Tuning a minibinder against a bacterial UDP binding domain

The target, a bacterial UDP binding domain-containing protein: VQLTVEALGGSAYKRNITVLGAAFKPHSDDVRDSPALDAAVRLHGLGAWVTVTDPAALDNARKRHPQLNYVNDLDEALCRADAVLVVTEWDQYRRELDPVHAASLTTGKVVVDGRNCLDSAAWRQAGWDYY

The starting binder, 94 residues long: SRLALRVAEEALLNFKNNAKYYVKESIEGGEKELSEDQLDQIERSIEDFAARAKRLKPEEKKELMKRFKEILKEIEKLSPKQAKQIKEVAKKVL

The two are predicted to dock like this:
């Protein structure tokens, strides 16, 4: 959470933040004790407009935290984002998401890699502020 | 397309859950009105729905607008005052 706020210039207030992941771990729909959802809820509490996407756990996340915005389609979830936060290391994020493609969808180019699962050199080369 | 409809339906569900969450939280906290921050979050969810609905066929948009109005009636049963606040925000966006 703190790193995301710093990356946005000191405030998450009214910023569009897309959180990639809700499940506790890949290949699960379990959201109990999920660091991904903890981060999303904390950012929402700071006044951010938080969108969450996850390939498996979105329905469970919605039931537990109905105040957040949930978008199943990855490209639609990335639209208008000021910052992207990766918190579950799904293959579709770490291996399949093209940083140039993602940059074409977002408003900002801030990515916070909470799982250290992205190719930082590739993301920086595509113009992202990688954290 | 089917994606456009699904995305708009997700946005409507997000509005429903977001609005009902804040209304219940406010009522449980003894408040008569939603705060400006709560209304800003709800407004953002309505803006998202409106943007997604623009891509729909007229009959699909009409059906989702009917559902939107039904959600407002559900909220009105919980709190007429807070429903009025949400309706005013919705007029600005829709």

The binder's first helix lies along target Arg62, the loop and strand from Pro66 to Asp73, and Glu76. Its second helix faces target Tyr13, Lys14, Ala48 and Trp49. All structures and outcomes here come from computational prediction, not measurement. Each trial mutates the incumbent, the best design so far, and is compared with it.

1. Is the binder predicted to bind better with asparagine 18 to methionine? In helix 1, Asn18 hydrogen-bonds to the target's Gln67 backbone. Result: yes, better, and Met18 is kept. It packs against target Trp49 and Gln67, while its backbone hydrogen-bonds to that of Pro66. The longer, nonpolar side chain probably helps by reaching the tryptophan ring.

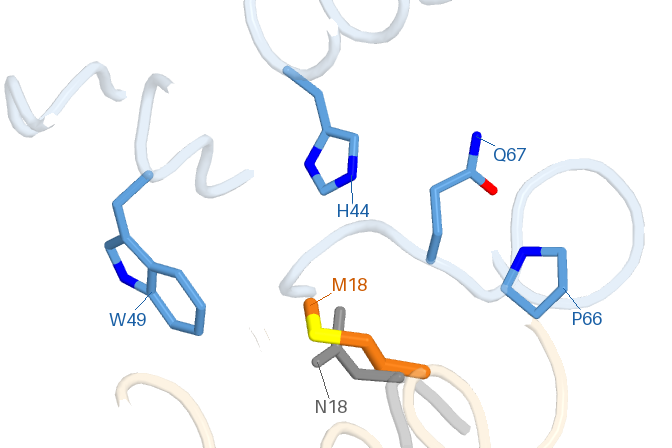
Asparagine 18 to methionine near target Trp49, Pro66 and Gln67, with the old side chain gray, the new one orange and target residues blue. These views use one predicted model apiece and draw its polar contacts as dashes; the description keeps to bonds found in a majority of the models.

2. Do methionine 18 to asparagine, aspartate 37 to isoleucine, serine 45 to valine and aspartate 48 to threonine strengthen, weaken or preserve predicted binding? Met18 and Ser45 rest on target Trp49, while the aspartates graze target Tyr13, Trp49 and Asn69. Result: they weaken it greatly. Asn18 returns to its old hydrogen bond, and the other new residues find no steady partner. Undoing trial 1 likely explains part of the loss.

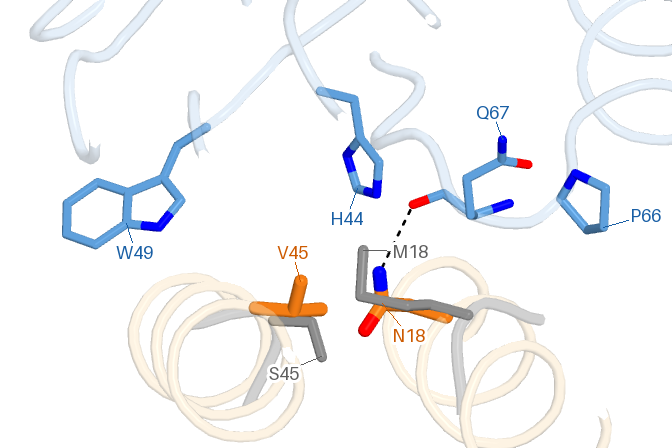
Methionine 18 to asparagine and serine 45 to valine, with target Trp49, Pro66 and Gln67.

3. Do tyrosine 22 to phenylalanine and serine 45 to alanine make the modelled association less stable? Tyr22 hydrogen-bonds to target His44, and Ser45 sits against target Trp49. Result: yes, much less stable. Phe22 still leans on the histidine but cannot hydrogen-bond, and Ala45 hardly reaches the tryptophan. Each mutation removes a hydroxyl, and either could be responsible.

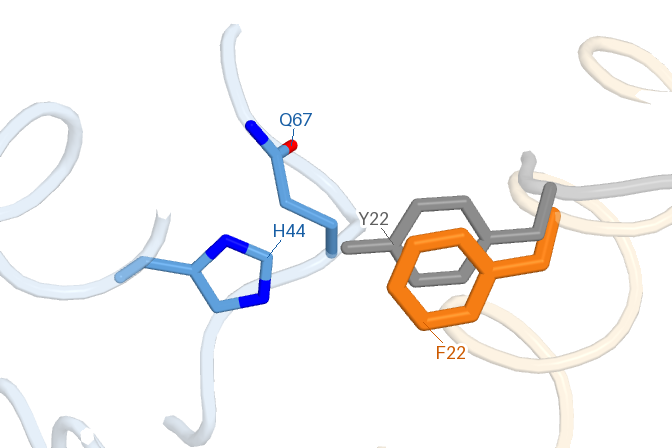
Tyrosine 22 to phenylalanine, with target His44 and Gln67.

4. Is binding predicted to improve with leucine 3 to histidine and aspartate 37 to phenylalanine? Leu3 packs against target Asp73, and Asp37, in helix 2, only brushes target Tyr13. Result: yes, and both are kept. His3 holds the Asp73 contact and adds a hydrogen bond to target Glu76. Phe37 covers target His44, Gly45 and Gly47, where glycines plausibly leave room for a flat ring. The credit cannot be divided.

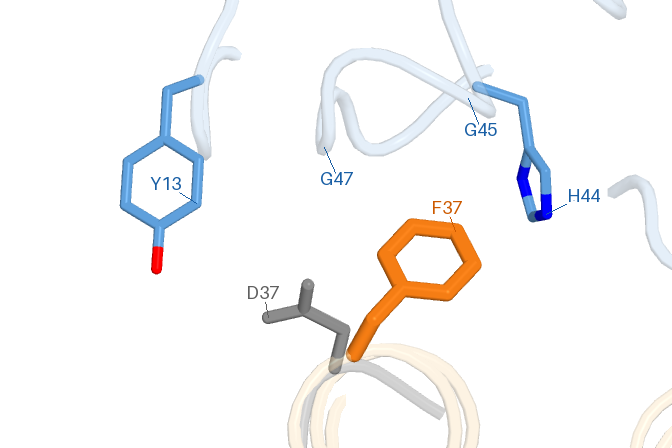
Aspartate 37 to phenylalanine, with target Tyr13, His44, Gly45 and Gly47.

5. Would asparagine 17 to aspartate and arginine 44 to methionine strengthen, weaken or preserve computed binding? Asn17 lies against target Pro66, and Arg44 against target Trp49. Result: they preserve it, and the incumbent stays. Both contacts survive, and Asp17 adds a salt bridge to target Arg62 with no evident net benefit.

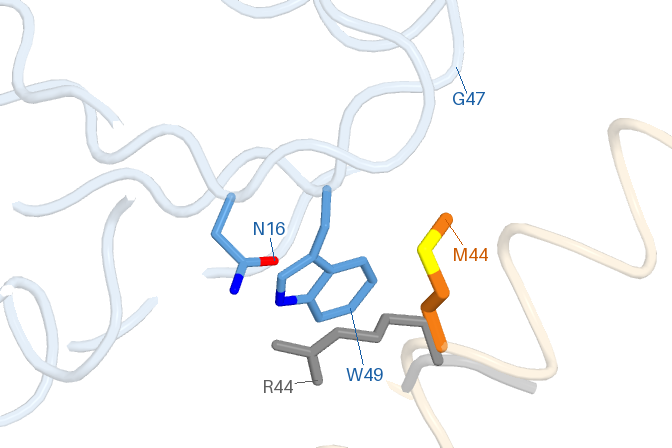
Arginine 44 to methionine, with target Asn16, Gly47 and Trp49.

6. Do arginine 44 to lysine and serine 45 to arginine destabilize the predicted complex? Both old residues touch target Trp49. Result: no, stability is about the same, so neither is adopted. Lys44 stays on the ring, and Arg45 hydrogen-bonds to target Asn69. Binder Met18 loses its Trp49 contact, so gains and losses may cancel.

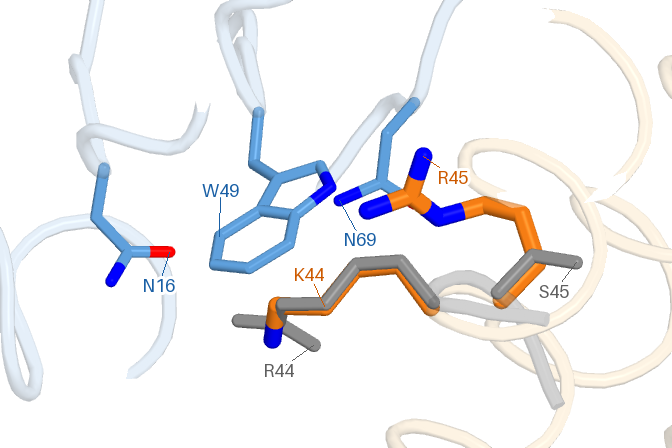
Arginine 44 to lysine and serine 45 to arginine, with target Asn16, Trp49 and Asn69.

7. Is binding expected to be better with methionine 18 to leucine, tyrosine 22 to histidine, phenylalanine 37 to leucine and arginine 55 to glutamate? Met18 touches target Trp49, Pro66 and Gln67, Tyr22 and Phe37 meet target His44, and Arg55 forms a salt bridge with target Glu76. Result: no, worse. Leu18 still packs but lacks the backbone bond to Pro66, His22 scarcely reaches His44, and Leu37 shifts to target Tyr13 and Gly47. Glu55 gives up the salt bridge, as expected of an acid facing an acid. Any of these could contribute.

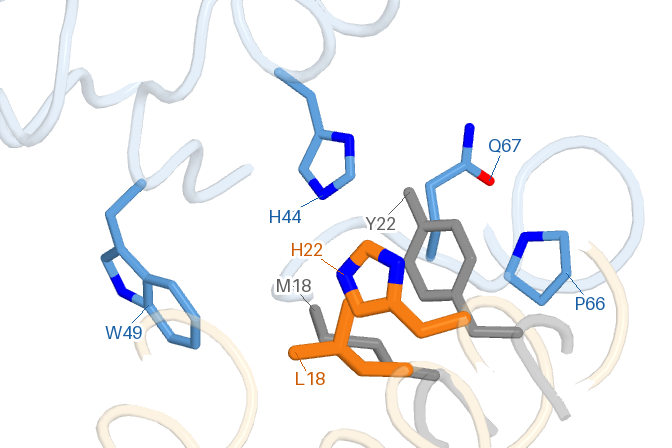
Methionine 18 to leucine and tyrosine 22 to histidine, with target His44, Trp49, Pro66 and Gln67.

8. What is the estimated effect on binding of leucine 13 to glutamate, asparagine 17 to tryptophan, glutamine 41 to tryptophan and arginine 44 to alanine? The old residues pack against target Arg62, Pro66, His44 and Trp49 respectively, and Gln41 also hydrogen-bonds to the target's Ala48 backbone. Result: it weakens greatly, by this estimate. The variant has no reliable placement, so its contacts cannot be read. Bulky tryptophans may crowd the interface, while alanine is probably too short to cover Trp49.

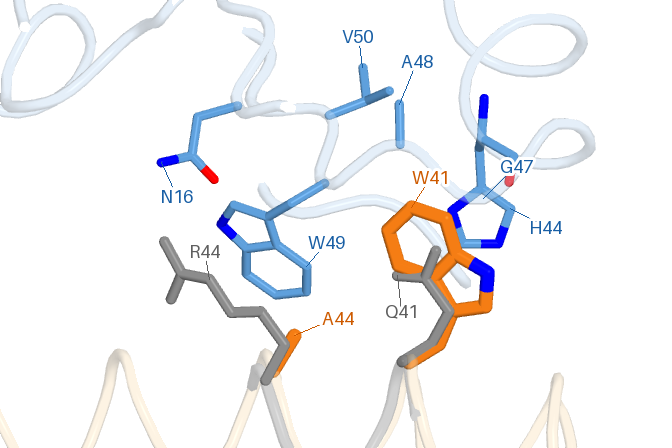
Glutamine 41 to tryptophan and arginine 44 to alanine, laid onto the incumbent's pose near target His44, Ala48 and Trp49.

9. Does glutamate 10 to tyrosine make the modelled association less stable? Glu10 packs against target Tyr70 and Val71 and hydrogen-bonds to the Asn72 backbone. Result: yes, much less stable. Tyr10 rests on target Arg62 and Asn72 without that hydrogen bond, and binder His3 loses its bond to target Glu76. This lone mutation suggests that a ring cannot replace a carboxylate positioned to meet the backbone.

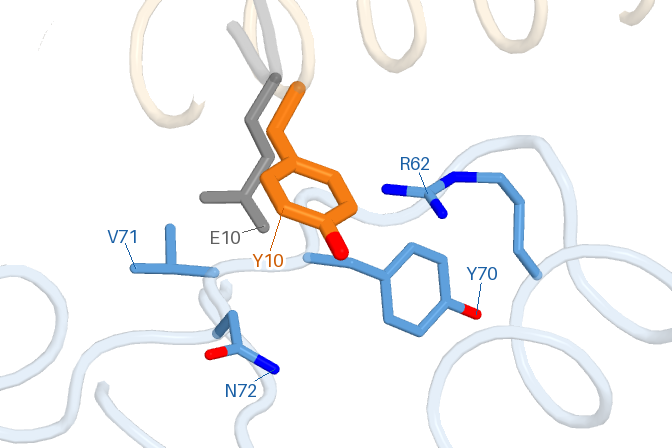
Glutamate 10 to tyrosine, with target Arg62, Tyr70, Val71 and Asn72.

10. Does predicted binding improve with asparagine 14 to glutamine, glutamine 41 to leucine, arginine 44 to asparagine and arginine 55 to methionine? Asn14 hydrogen-bonds to target Arg62, Asn69 and the Tyr70 backbone. Gln41 bonds to the target's Ala48 backbone, Arg44 covers target Trp49, and Arg55 pairs with target Glu76. Result: no, it is far worse. No dependable pose emerges. Leucine and methionine cannot make the old polar interactions, and glutamine may be too long for position 14.

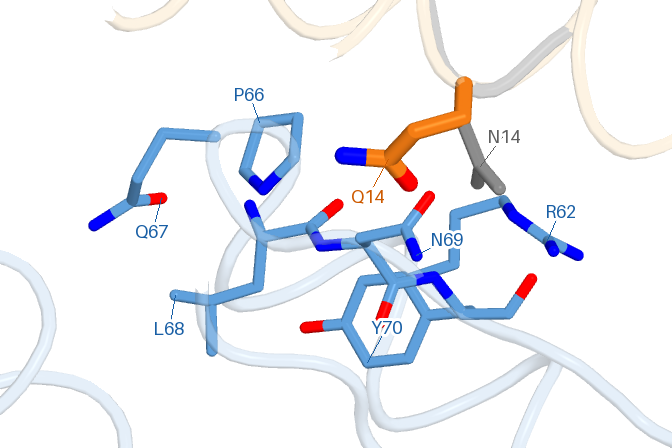
Asparagine 14 to glutamine, laid onto the incumbent's pose near target Arg62, Asn69 and Tyr70.

11. Would leucine 13 to phenylalanine, asparagine 14 to threonine, arginine 44 to tyrosine and aspartate 48 to glutamate strengthen, weaken or preserve computed binding? Leu13 touches target Arg62, Asn14 bonds to target Arg62, Asn69 and Tyr70, Arg44 lies on target Trp49, and Asp48 skims it. Result: they weaken it greatly. Phe13 keeps its contact, Tyr44 adds a hydrogen bond to target Asn16, and Glu48 pairs with target Arg80. Thr14, however, retains only Asn69, making the lost Tyr70 backbone bond a plausible but unisolated cause.

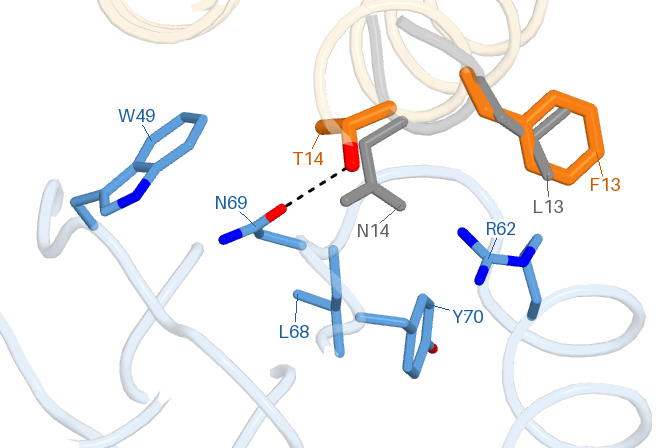
Asparagine 14 to threonine and leucine 13 to phenylalanine, with target Arg62, Asn69 and Tyr70.

12. Do arginine 44 to methionine, alanine 51 to arginine, arginine 52 to lysine and lysine 69 to glutamate make the predicted association less stable? Arg44 covers target Trp49 and Arg52 forms a salt bridge with target Glu76. Ala51 and Lys69, the latter in helix 3, have no steady partner. Result: no, it becomes more stable, and all four are kept. Met44 stays on Trp49, Arg51 packs against target Arg80 despite their like charges, Lys52 makes only glancing contact, and Glu69 makes none. Binder Asp40 and Gln41 gain hydrogen bonds to target Tyr13 and His44 respectively, while His3 loses its bond to Glu76. The contacts offer no clear explanation, and Met44 brought no gain alongside Asp17 in trial 5.

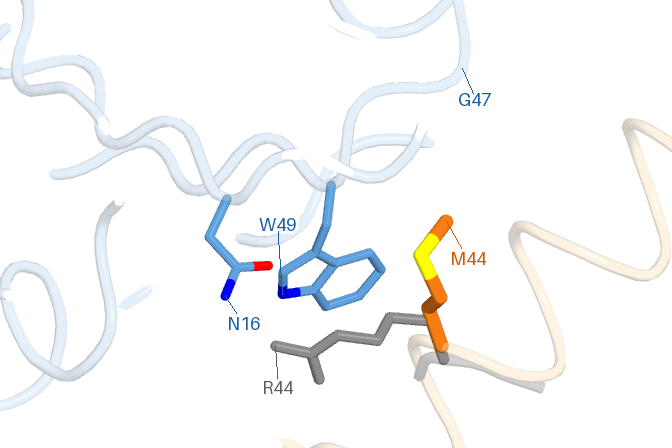
Arginine 44 to methionine, with target Asn16, Gly47 and Trp49.

13. Is the binder predicted to bind better with asparagine 17 to arginine? Asn17 rests on target Pro66. Result: no, about the same, and the incumbent stands. Arg17 keeps that contact and also lies against the similarly charged target Arg62. Together with trial 5, this suggests that position 17 tolerates either charge.

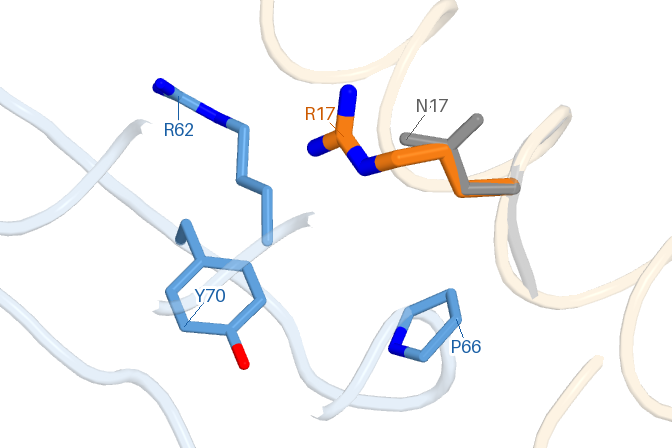
Asparagine 17 to arginine, with target Arg62, Pro66 and Tyr70.

14. Do glutamate 10 to valine, asparagine 14 to alanine, tyrosine 22 to asparagine and glutamine 41 to isoleucine strengthen, weaken or preserve predicted binding? Glu10, Asn14 and Gln41 hydrogen-bond to the target backbone at Asn72, Tyr70 and Ala48 respectively, and Tyr22 bonds to target His44. Result: they weaken it greatly. The binder cannot be placed with confidence, probably because valine, alanine and isoleucine have no polar groups to supply those backbone bonds.

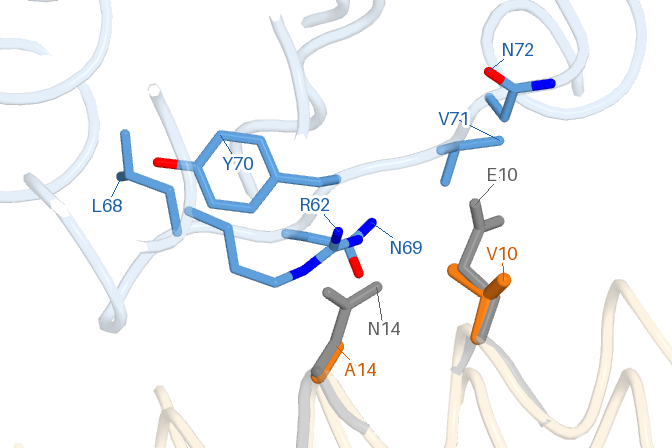
Asparagine 14 to alanine and glutamate 10 to valine, laid onto the incumbent's pose near target Asn69, Tyr70 and Asn72.

15. Do glutamate 10 to aspartate, asparagine 17 to serine, methionine 18 to glutamine and tyrosine 22 to histidine destabilize the modelled complex? The old residues, all in helix 1, engage target Asn72, Pro66, Trp49 and His44 respectively. Result: yes, it becomes much less stable. Ser17 keeps Pro66, and Gln18 stays on Trp49 while bonding to the target's Leu68 backbone. Asp10 and His22 barely reach their partners and lose their hydrogen bonds, so side-chain length may matter at both.

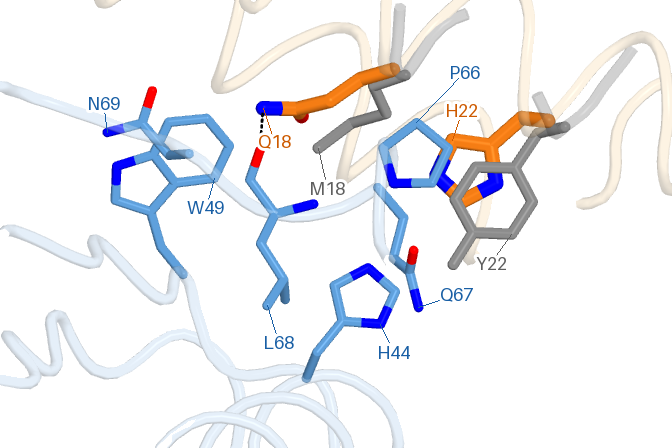
Methionine 18 to glutamine and tyrosine 22 to histidine, with target His44, Trp49, Gln67 and Leu68.

16. Is binding expected to improve with leucine 13 to glycine and aspartate 40 to serine? Leu13 packs against target Arg62, while Asp40 hydrogen-bonds to target Tyr13 and touches Lys14. Result: no, about the same, and neither is kept. Gly13 has no steady contact and Ser40 just brushes Lys14, so the old contacts probably contribute little.

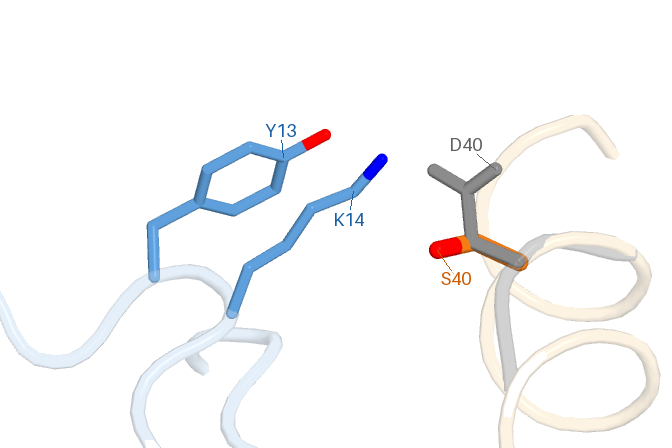
Aspartate 40 to serine, with target Tyr13 and Lys14.

The best design is that of trial 12, which carries His3, Met18, Phe37, Met44, Arg51, Lys52 and Glu69. Its interface is modelled with confidence, and it is predicted to bind far better than the start.

Its sequence: SRHALRVAEEALLNFKNMAKYYVKESIEGGEKELSEFQLDQIEMSIEDFARKAKRLKPEEKKELMKRFEEILKEIEKLSPKQAKQIKEVAKKVL

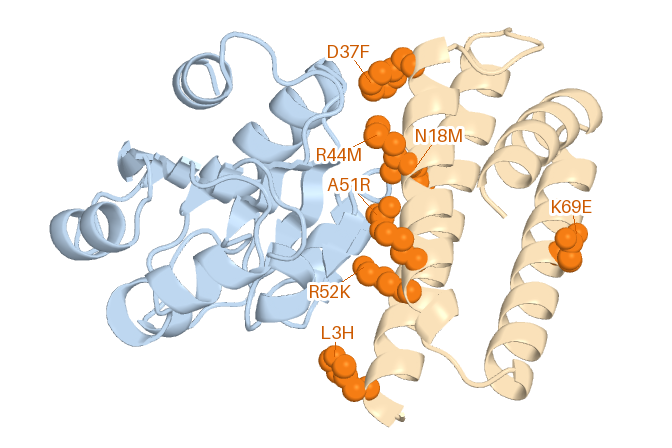
The final complex, with the target pale blue, the binder pale orange and side chains that differ from the start as orange spheres.

The predictions favor a binder that hydrogen-bonds to the target's exposed backbone, with Glu10 meeting Asn72, Asn14 meeting Tyr70 and Gln41 meeting Ala48. They also favor Tyr22 bonded to target His44 and Arg55 paired with target Glu76. Every variant that changed one of these positions fared worse, although only position 10 was tested alone.

Around those polar contacts, the predictions favor methionine at 18 and a long side chain at 44 against target Trp49, and probably an aromatic ring at 37 over target Gly45 and Gly47. Binder positions 13, 17 and 40 look more forgiving. They argue against replacing the polar anchors with nonpolar residues, or assuming that a close relative, such as aspartate for glutamate, will reach the same partner.